# Changes to an antibody Fv against a *Pseudomonas* protein

The target was the peptidoglycan binding-like domain-containing protein of the *Pseudomonas syringae* group.

Target sequence: MLATNLPSVSWFQQQLARLGWSTPQTGELDTATRQVIAAFQMHYRPARFYGEPDTQSAAILQVLNHLK

Starting Fv, numbered sequentially along each chain: VH: EVQLVESGGGLVQPGGSLRLSCSASGFTFSDSYMHWVRQVPGKGLVWISFTSPFIGFTAYADSVRGRFIISRDNAKNTLYLEMNNLRGEDTAVYYCARETPHSTDWGQGTLVTVSS VL: DIQLTQSPDSLAVSLGERATINCKSSQSLGNLLLATMDLNWYQQRPGQPPRLLIHWGSTRASGVPDRFSGSGFGTDFTLTITSLQAEDVAIYYCQQLGRYSDTFGQGTKLEIK

Predicted structure:
């Protein structure tokens, strides 16, 4: 996995929506966005699902959306 | 500043119950993993339970599953541990702990003694 | 629950030298997709609560000096402390991170000769 800078909240919202997760497109880390991130993390990084954007979650999103 | 203050410890007989509380301040309580961890004085750390942020997923060590119940009240910024059917091996200092992706914060602990 | 076994139970190392503490898990903790390990290291100095040193196998926590490093893969993990200092006298714990449970190792006591 690439060690990268943390993408924006908008990027996370867009990539989650592209993958099929119902995600607000606000650019803000609101409660609904955090809940979707936590649910995503529960599925793909189940050891911890903090509900915050992080570089591990970004890397997983990049891989999953690349395979589409 | 982050503060975690445990209370509710004390002396209880085997088979008894206690409810521990952890009062939290200095952070957005609902956004953090919250844990209970115990330590017999002079011994190692033993993880007991956590509850996850937002979703409220709970997890327990095998040794306490079915006897202990973790819960949080976000309106009161308080974490709870309901301990039932207590045994001698449950005697320890019980710590409340906050976990973020970057750090942990710990309380000073509350002593639970299970003795006849 | 996963078992974590640390070795040695205690060690004494001279100031400025290197200490190596091992942790072995009963199950693999790796995630090949993430190239990370579901394992943390903690330091507990006398009379203090534990302090996170290393998370996800090898990433230093905020404010942790670079003389602390974590490594390992699968079931075998190592905390390495170089240039030992007097403030490093503590008990060190590994911790497995899990969806359904966490586990601490039994601890390793480090003393300075």
């Amino acid at each position: 996995m690439l060690a990268t800078n943390l993408p924006s909240v908008s990027w996370f919202q867009q990539q989650l929506a592209r993958l099929g997760w119902s995600t607000p497109q606000t650019g803000e880390l609101d409660t609904a966005t955090r809940q979707v991130i936590a649910a995503f993390q529960m599925h793909y990084r189940p050891a911890r699902f903090y509900g915050e954007p992080d570089t591990q979650s970004a890397a997983i999103l990049q891989v999953l959306n690349h395979l589409k | 500043e982050v503060q975690l203050v445990e209370s509710g410890g004390g002396l209880v007989q085997p088979g008894g119950s206690l409810r521990l509380s952890c009062s939290a301040s200095g952070f957005t309580f609902s956004d953090s993993y919250m844990h209970w961890v115990r330590q017999v004085p002079g011994k190692g750390l033993v993880w007991i339970s956590f509850t996850s942020p937002f979703i409220g997923f709970t997890a327990y060590a095998d040794s306490v599953r079915g006897r202990f119940i973790i819960s949080r009240d976000n309106a009161k910024n308080t974490l709870y541990l309901e301990m039932n059917n207590l045994r001698g091996e449950d005697t320890a200092v019980y710590y409340c702990a906050r976990e973020t992706p970057h750090s942990t914060d710990w309380g000073q602990g509350t002593l639970v003694t299970v003795s006849s | 629950d996963i078992q974590l076994t640390q070795s040695p139970d205690s060690l004494a190392v001279s100031l400025g030298e290197r200490a190596t503490i091992n942790c072995k898990s009963s199950q693999s903790l790796g995630n090949l997709l993430l190239a990370t390990m579901d394992l943390n290291w903690y330091q507990q100095r006398p009379g203090q609560p534990p302090r996170l040193l290393i998370h996800w196998g090898s990433t230093r926590a905020s404010g942790v000096p670079d003389r602390f490093s974590g490594s390992g893969f699968g079931t075998d993990f190592t905390l390495t402390i170089t240039s030992l200092q007097a403030e490093d006298v503590a008990i060190y714990y590994c911790q497995q991170l899990g969806r359904y449970s966490d586990t601490f190792g039994q601890g390793t006591k480090l003393e300075i000769k």

All structures and binding effects described here were computed, not measured.

## The CDR3 loops and their partners

The first mutant carried light L97->Y, replacing a leucine that lay against target R48. Predicted binding moved neither up nor down, and the starting Fv remained the working design. The tyrosine also rested on R48, suggesting that a ring fitted here but added little.

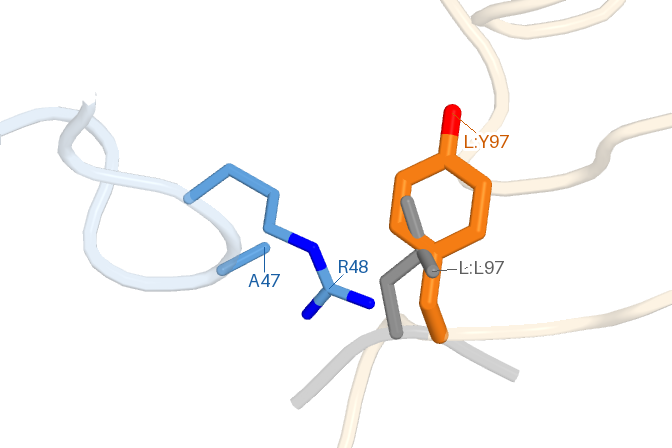
Light L97->Y is shown with target A47 and R48, with the old side chain gray, the new one orange and the target residues blue. In every panel, a dashed line is a polar contact in that particular model; only those that persist from model to model count as bonds in the text.

Heavy D31->E/light D102->W replaced two aspartates, salt-bridged to target R34 and R48 respectively. The modelled association deteriorated sharply, and the pair was dropped. This mutant could not be placed reliably on the target. Exchanging an acid for a bulky indole beside R48 was a plausible cause, although neither change was tested alone.

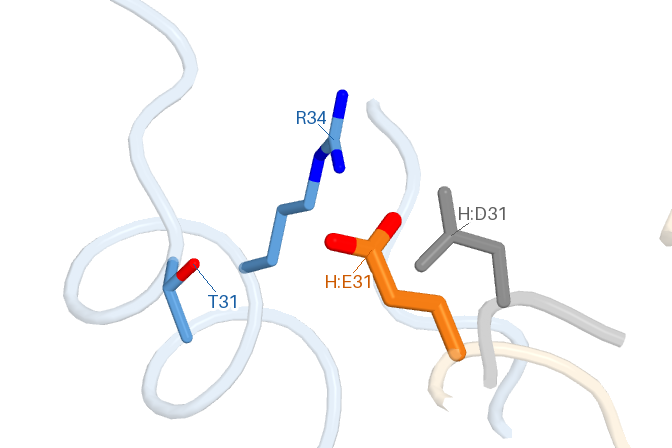
Heavy D31->E is shown with target T31 and R34, with the mutant laid onto the earlier design's pose.

Heavy P101->A removed a CDR-H3 proline that touched target Y50. In the calculations it appeared to boost binding greatly, and the mutant became the working design. Alanine kept the Y50 contact and also reached target E52. Unlike proline, it has a backbone NH and no constraining ring, which may have let the loop settle against E52.

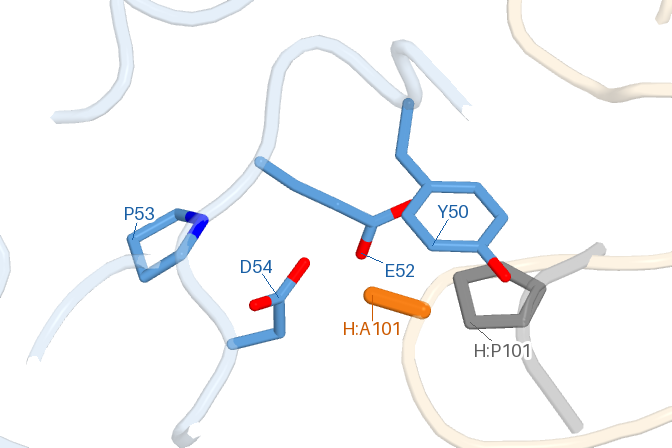
Heavy P101->A is shown with target Y50, E52, P53 and D54.

Light D102->Y altered only the aspartate paired with target R48. What it produced was weaker predicted binding, and it was not kept. Tyrosine merely grazed R48, which gained a salt bridge to light D38 but lost the one to heavy E99. Light D102 thus seemed to help hold the arginine between the two chains, consistent with the earlier tryptophan mutant.

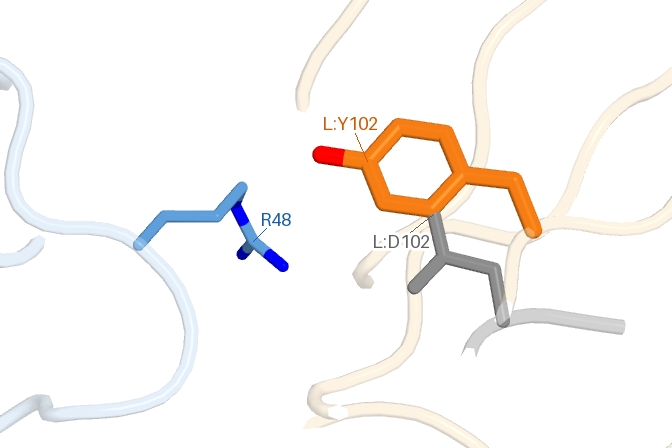
Light D102->Y is shown with target R48.

Heavy D31->N/light M37->L/light L97->R changed the aspartate bridged to target R34, a methionine at the edge of target Q56, and the leucine on target R48. This mutant was predicted to engage the target about as tightly as the working design, which was retained. Heavy N31 touched R34 without a salt bridge, light L37 made a backbone hydrogen bond with Q56, and light R97 hydrogen-bonded to target Y50 while lying near the like charge of R48. Gains and costs may have cancelled.

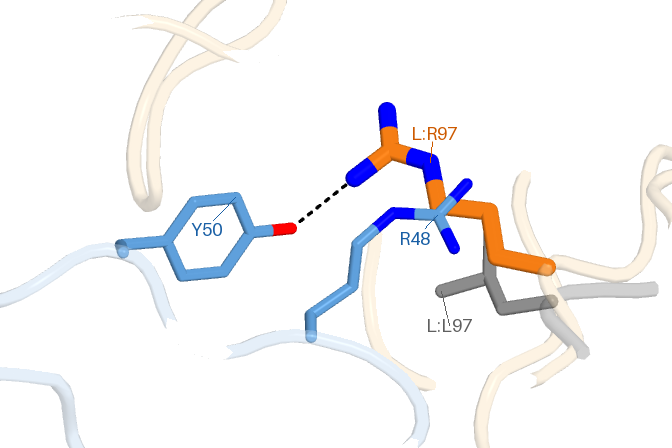
Light L97->R is shown with target R48 and Y50.

## The CDR1 loops and CDR-H2

Heavy S32->Y/heavy T104->S/light M37->L involved two heavy residues with no persistent target contact and the methionine that skimmed target Q56. Modelled binding moved upward, and all three changes entered the working design. Heavy Y32 only brushed target E52, heavy S104 made no lasting contact, and light L37 remained marginal to Q56. These contacts did not explain the gain.

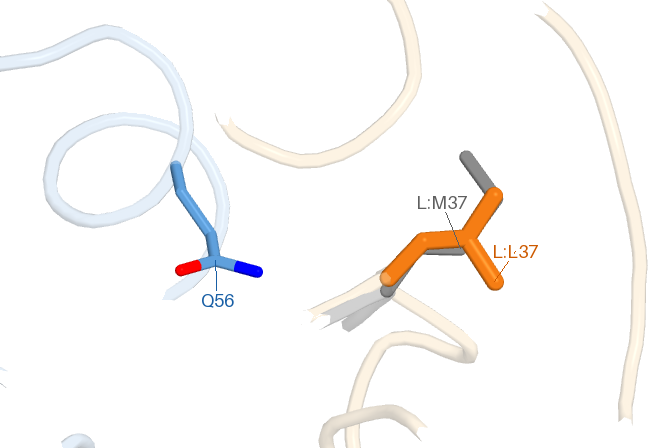
Light M37->L is shown with target Q56.

Heavy Y33->M/heavy F54->M replaced two aromatic residues. Y33 had lain against target R48 and Y50 and hydrogen-bonded to the target F49 backbone, while F54 had covered target R34, Q35, A38, Y50 and G51. The predicted association deteriorated markedly, and both rings were retained. Heavy M33 kept only R48 and heavy M54 only Q35. Flexible methionines probably could not replace the broad ring surfaces or the tyrosine hydroxyl, though the share of each change was unresolved.

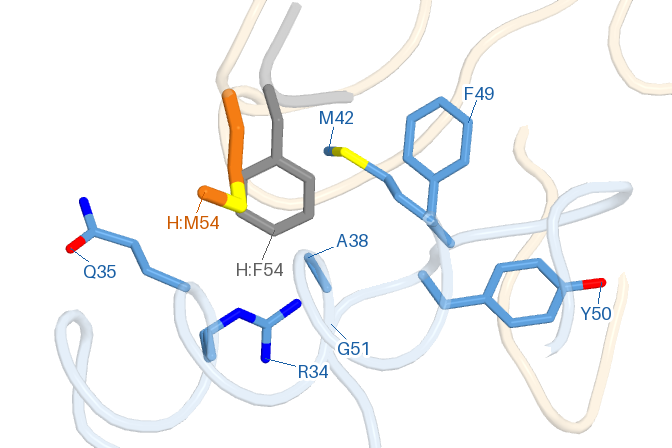
Heavy F54->M is shown with target R34, Q35, A38, M42, F49, Y50 and G51.

Heavy I55->V/light R99->Y changed an isoleucine resting on target M42 and F49 and an arginine resting on target P46. In the calculations the pair appeared to compromise binding, and it was set aside. Valine kept both partners, and tyrosine touched target A47 as well as P46, so the contacts offered no clear reason for the loss.

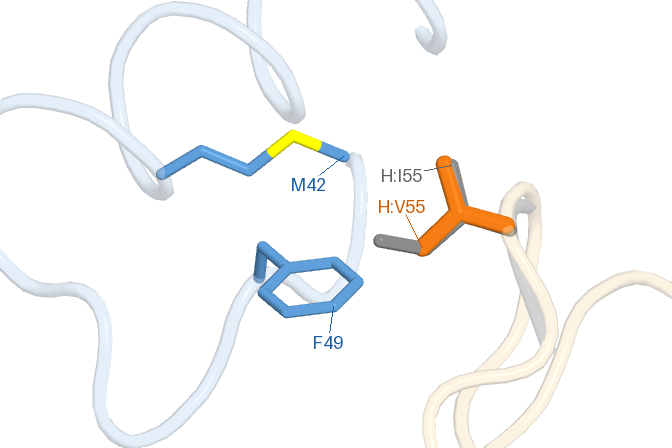
Heavy I55->V is shown with target M42 and F49.

Light L34->I reshaped a side chain that met target I60. The result was essentially unaltered predicted binding, and leucine stayed. Isoleucine reached target Q56 and A59 as well as I60, suggesting that this helical surface accepted either isomer without rewarding the wider contact.

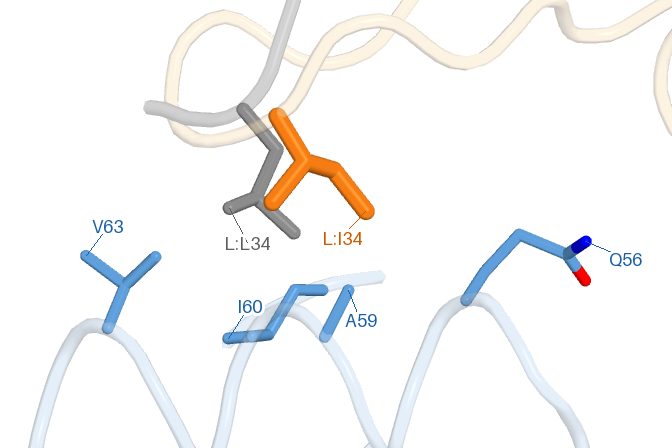
Light L34->I is shown with target Q56, A59, I60 and V63.

## CDR-H3 and the target loop around Y50

Heavy A101->P restored proline where alanine now touched target Y50 and E52 and formed a backbone hydrogen bond with E52. Modelled binding moved downward, so alanine was kept. Proline still touched both residues, but the hydrogen bond disappeared, as did the contact of heavy H102 with target D54. This supported a backbone explanation for the advantage of alanine.

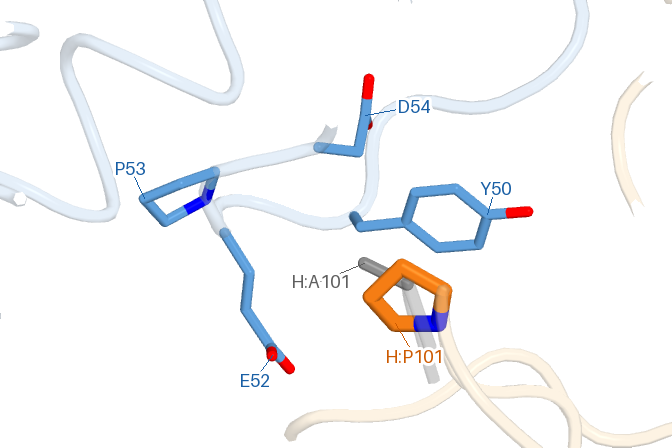
Heavy A101->P is shown with target Y50, E52, P53 and D54.

Heavy E99->W replaced a glutamate that formed a salt bridge with target R48 and a hydrogen bond with target Y50. The computed association deteriorated severely, and the change was discarded. Tryptophan scarcely reached Y50, and light W56 lost its own R48 contact and Y50 hydrogen bond. The glutamate probably anchored a polar network shared by both chains.

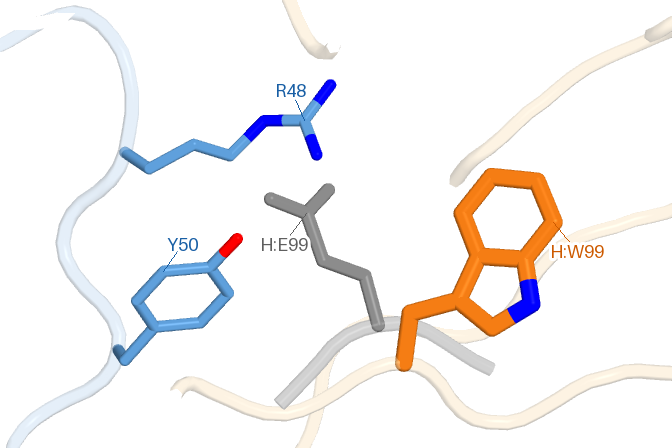
Heavy E99->W is shown with target R48 and Y50.

Heavy E99->L/light L34->V changed the same glutamate along with the leucine on target I60. In the calculations this appeared to compromise binding heavily, and neither change was kept. Valine touched target A59 and I60, whereas heavy L99 lost the salt bridge and hydrogen bond and only skirted Y50. Valine was not tested alone, but the similar results with leucine and tryptophan pointed to the missing carboxylate more than to excess bulk.

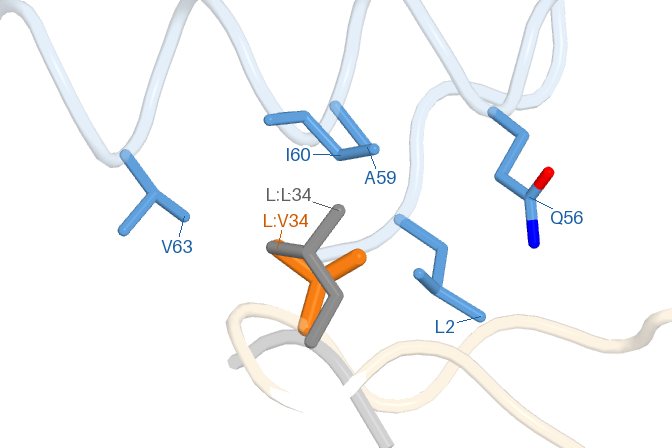
Light L34->V is shown with target L2, Q56, A59, I60 and V63.

## Contacts around target F49 and the flanking helices

Heavy P53->V/heavy T100->I/light L33->F altered three peripheral residues. The proline lay just within reach of target F49, the threonine brushed target Y50 and E52, and the leucine had no consistent partner. This mutant gave much weaker predicted binding and was abandoned. Heavy V53 met target Y50 and light F33 met target L67, while heavy I100 stayed marginal to Y50. However, heavy A101 lost its hold on E52, and heavy H102 lost a hydrogen bond to the backbone of target P53. A disturbed CDR-H3 may have outweighed the added hydrophobic contacts, though no single change could be blamed.

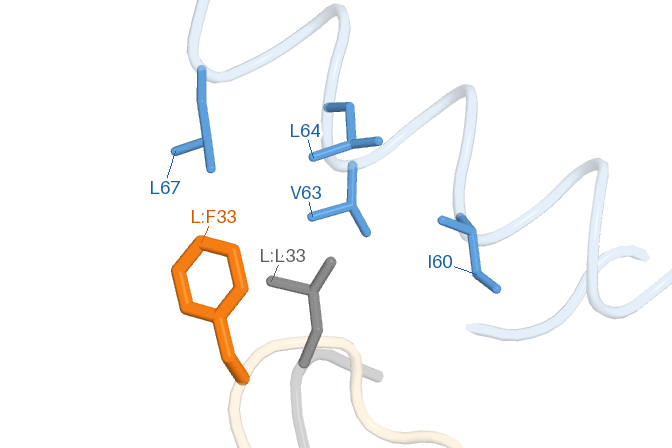
Light L33->F is shown with target I60, V63, L64 and L67.

Heavy F57->L replaced a ring in glancing contact with target F49. The mutant was expected to engage the target about as tightly as the working design, which stayed unchanged. Leucine settled against F49, suggesting that this position did not require an aromatic residue.

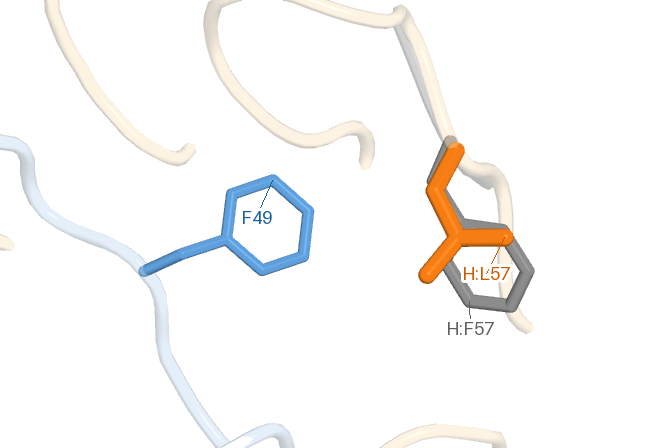
Heavy F57->L is shown with target F49.

Heavy I55->L/heavy A101->P changed the isoleucine on target M42 and F49 and the alanine on target Y50 and E52. Predicted binding moved downward, and the pair was rejected. Leucine kept only M42, and proline again forfeited the backbone hydrogen bond with E52, despite reaching target D54. Proline alone had caused a comparable decline, leaving the effect of leucine uncertain.

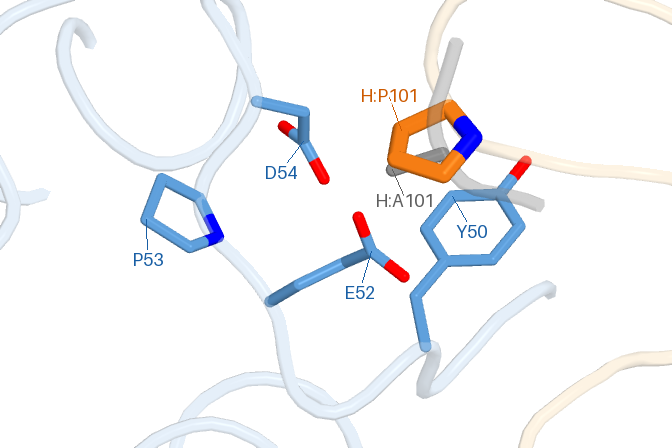
Heavy A101->P is shown in the double mutant with target Y50, E52, P53 and D54.

Heavy D31->N/light L97->R revisited the aspartate bridged to target R34 and the leucine against target R48. The modelled association improved, and both changes were adopted. Asparagine stayed on R34 without the salt bridge or backbone hydrogen bond, while arginine kept the R48 contact and hydrogen-bonded to target Y50. Light L37 now met target R45 and R48, and light L32 replaced light L34 on target I60. The new hydrogen bond and rearranged CDR-L1 contacts may have supplied the gain. The earlier neutral mutant carrying this pair differed only in lacking heavy S32->Y/heavy T104->S, implying that one or both of those changes also mattered.

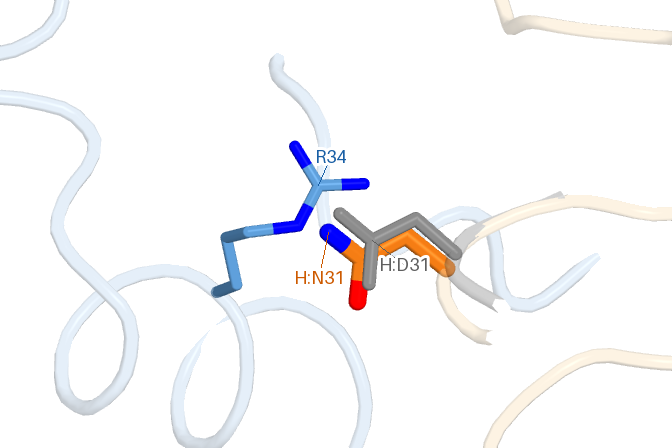
Heavy D31->N is shown with target R34.

## The interface as a whole

This last mutant was the best design overall, with a confidently modelled interface and far stronger predicted binding than the start. It carried heavy D31->N/S32->Y/P101->A/T104->S and light M37->L/L97->R.

Final sequence: VH: EVQLVESGGGLVQPGGSLRLSCSASGFTFSNYYMHWVRQVPGKGLVWISFTSPFIGFTAYADSVRGRFIISRDNAKNTLYLEMNNLRGEDTAVYYCARETAHSSDWGQGTLVTVSS VL: DIQLTQSPDSLAVSLGERATINCKSSQSLGNLLLATLDLNWYQQRPGQPPRLLIHWGSTRASGVPDRFSGSGFGTDFTLTITSLQAEDVAIYYCQQRGRYSDTFGQGTKLEIK

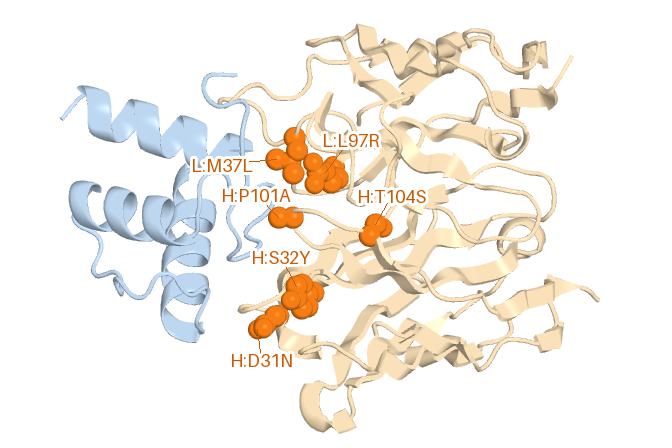
The final complex is shown with the target pale blue, the binder pale orange and the side chains that differ from the start as orange spheres.

The predictions favored a binder built around the target loop from R45 to D54. Acids at heavy 99 and light 102 held target R48, with the heavy glutamate also bonding to target Y50. Aromatic residues at heavy 33 and 54, tested only together, covered that loop and the nearby helix. Alanine at heavy 101 allowed a backbone hydrogen bond with target E52, and isoleucine at heavy 55 served the hydrophobic patch of target M42 and F49. Arginine at light 97 offered another bond to Y50, although its benefit appeared only in combination. Light 34 and heavy 57 each tolerated another hydrophobic side chain.

The predictions disfavored replacing either central acid with a hydrophobic or aromatic residue, exchanging both heavy rings for methionine, and placing proline at heavy 101. They also argued against gaining hydrophobic contact at the rim at the expense of the hydrogen bonds made by CDR-H3.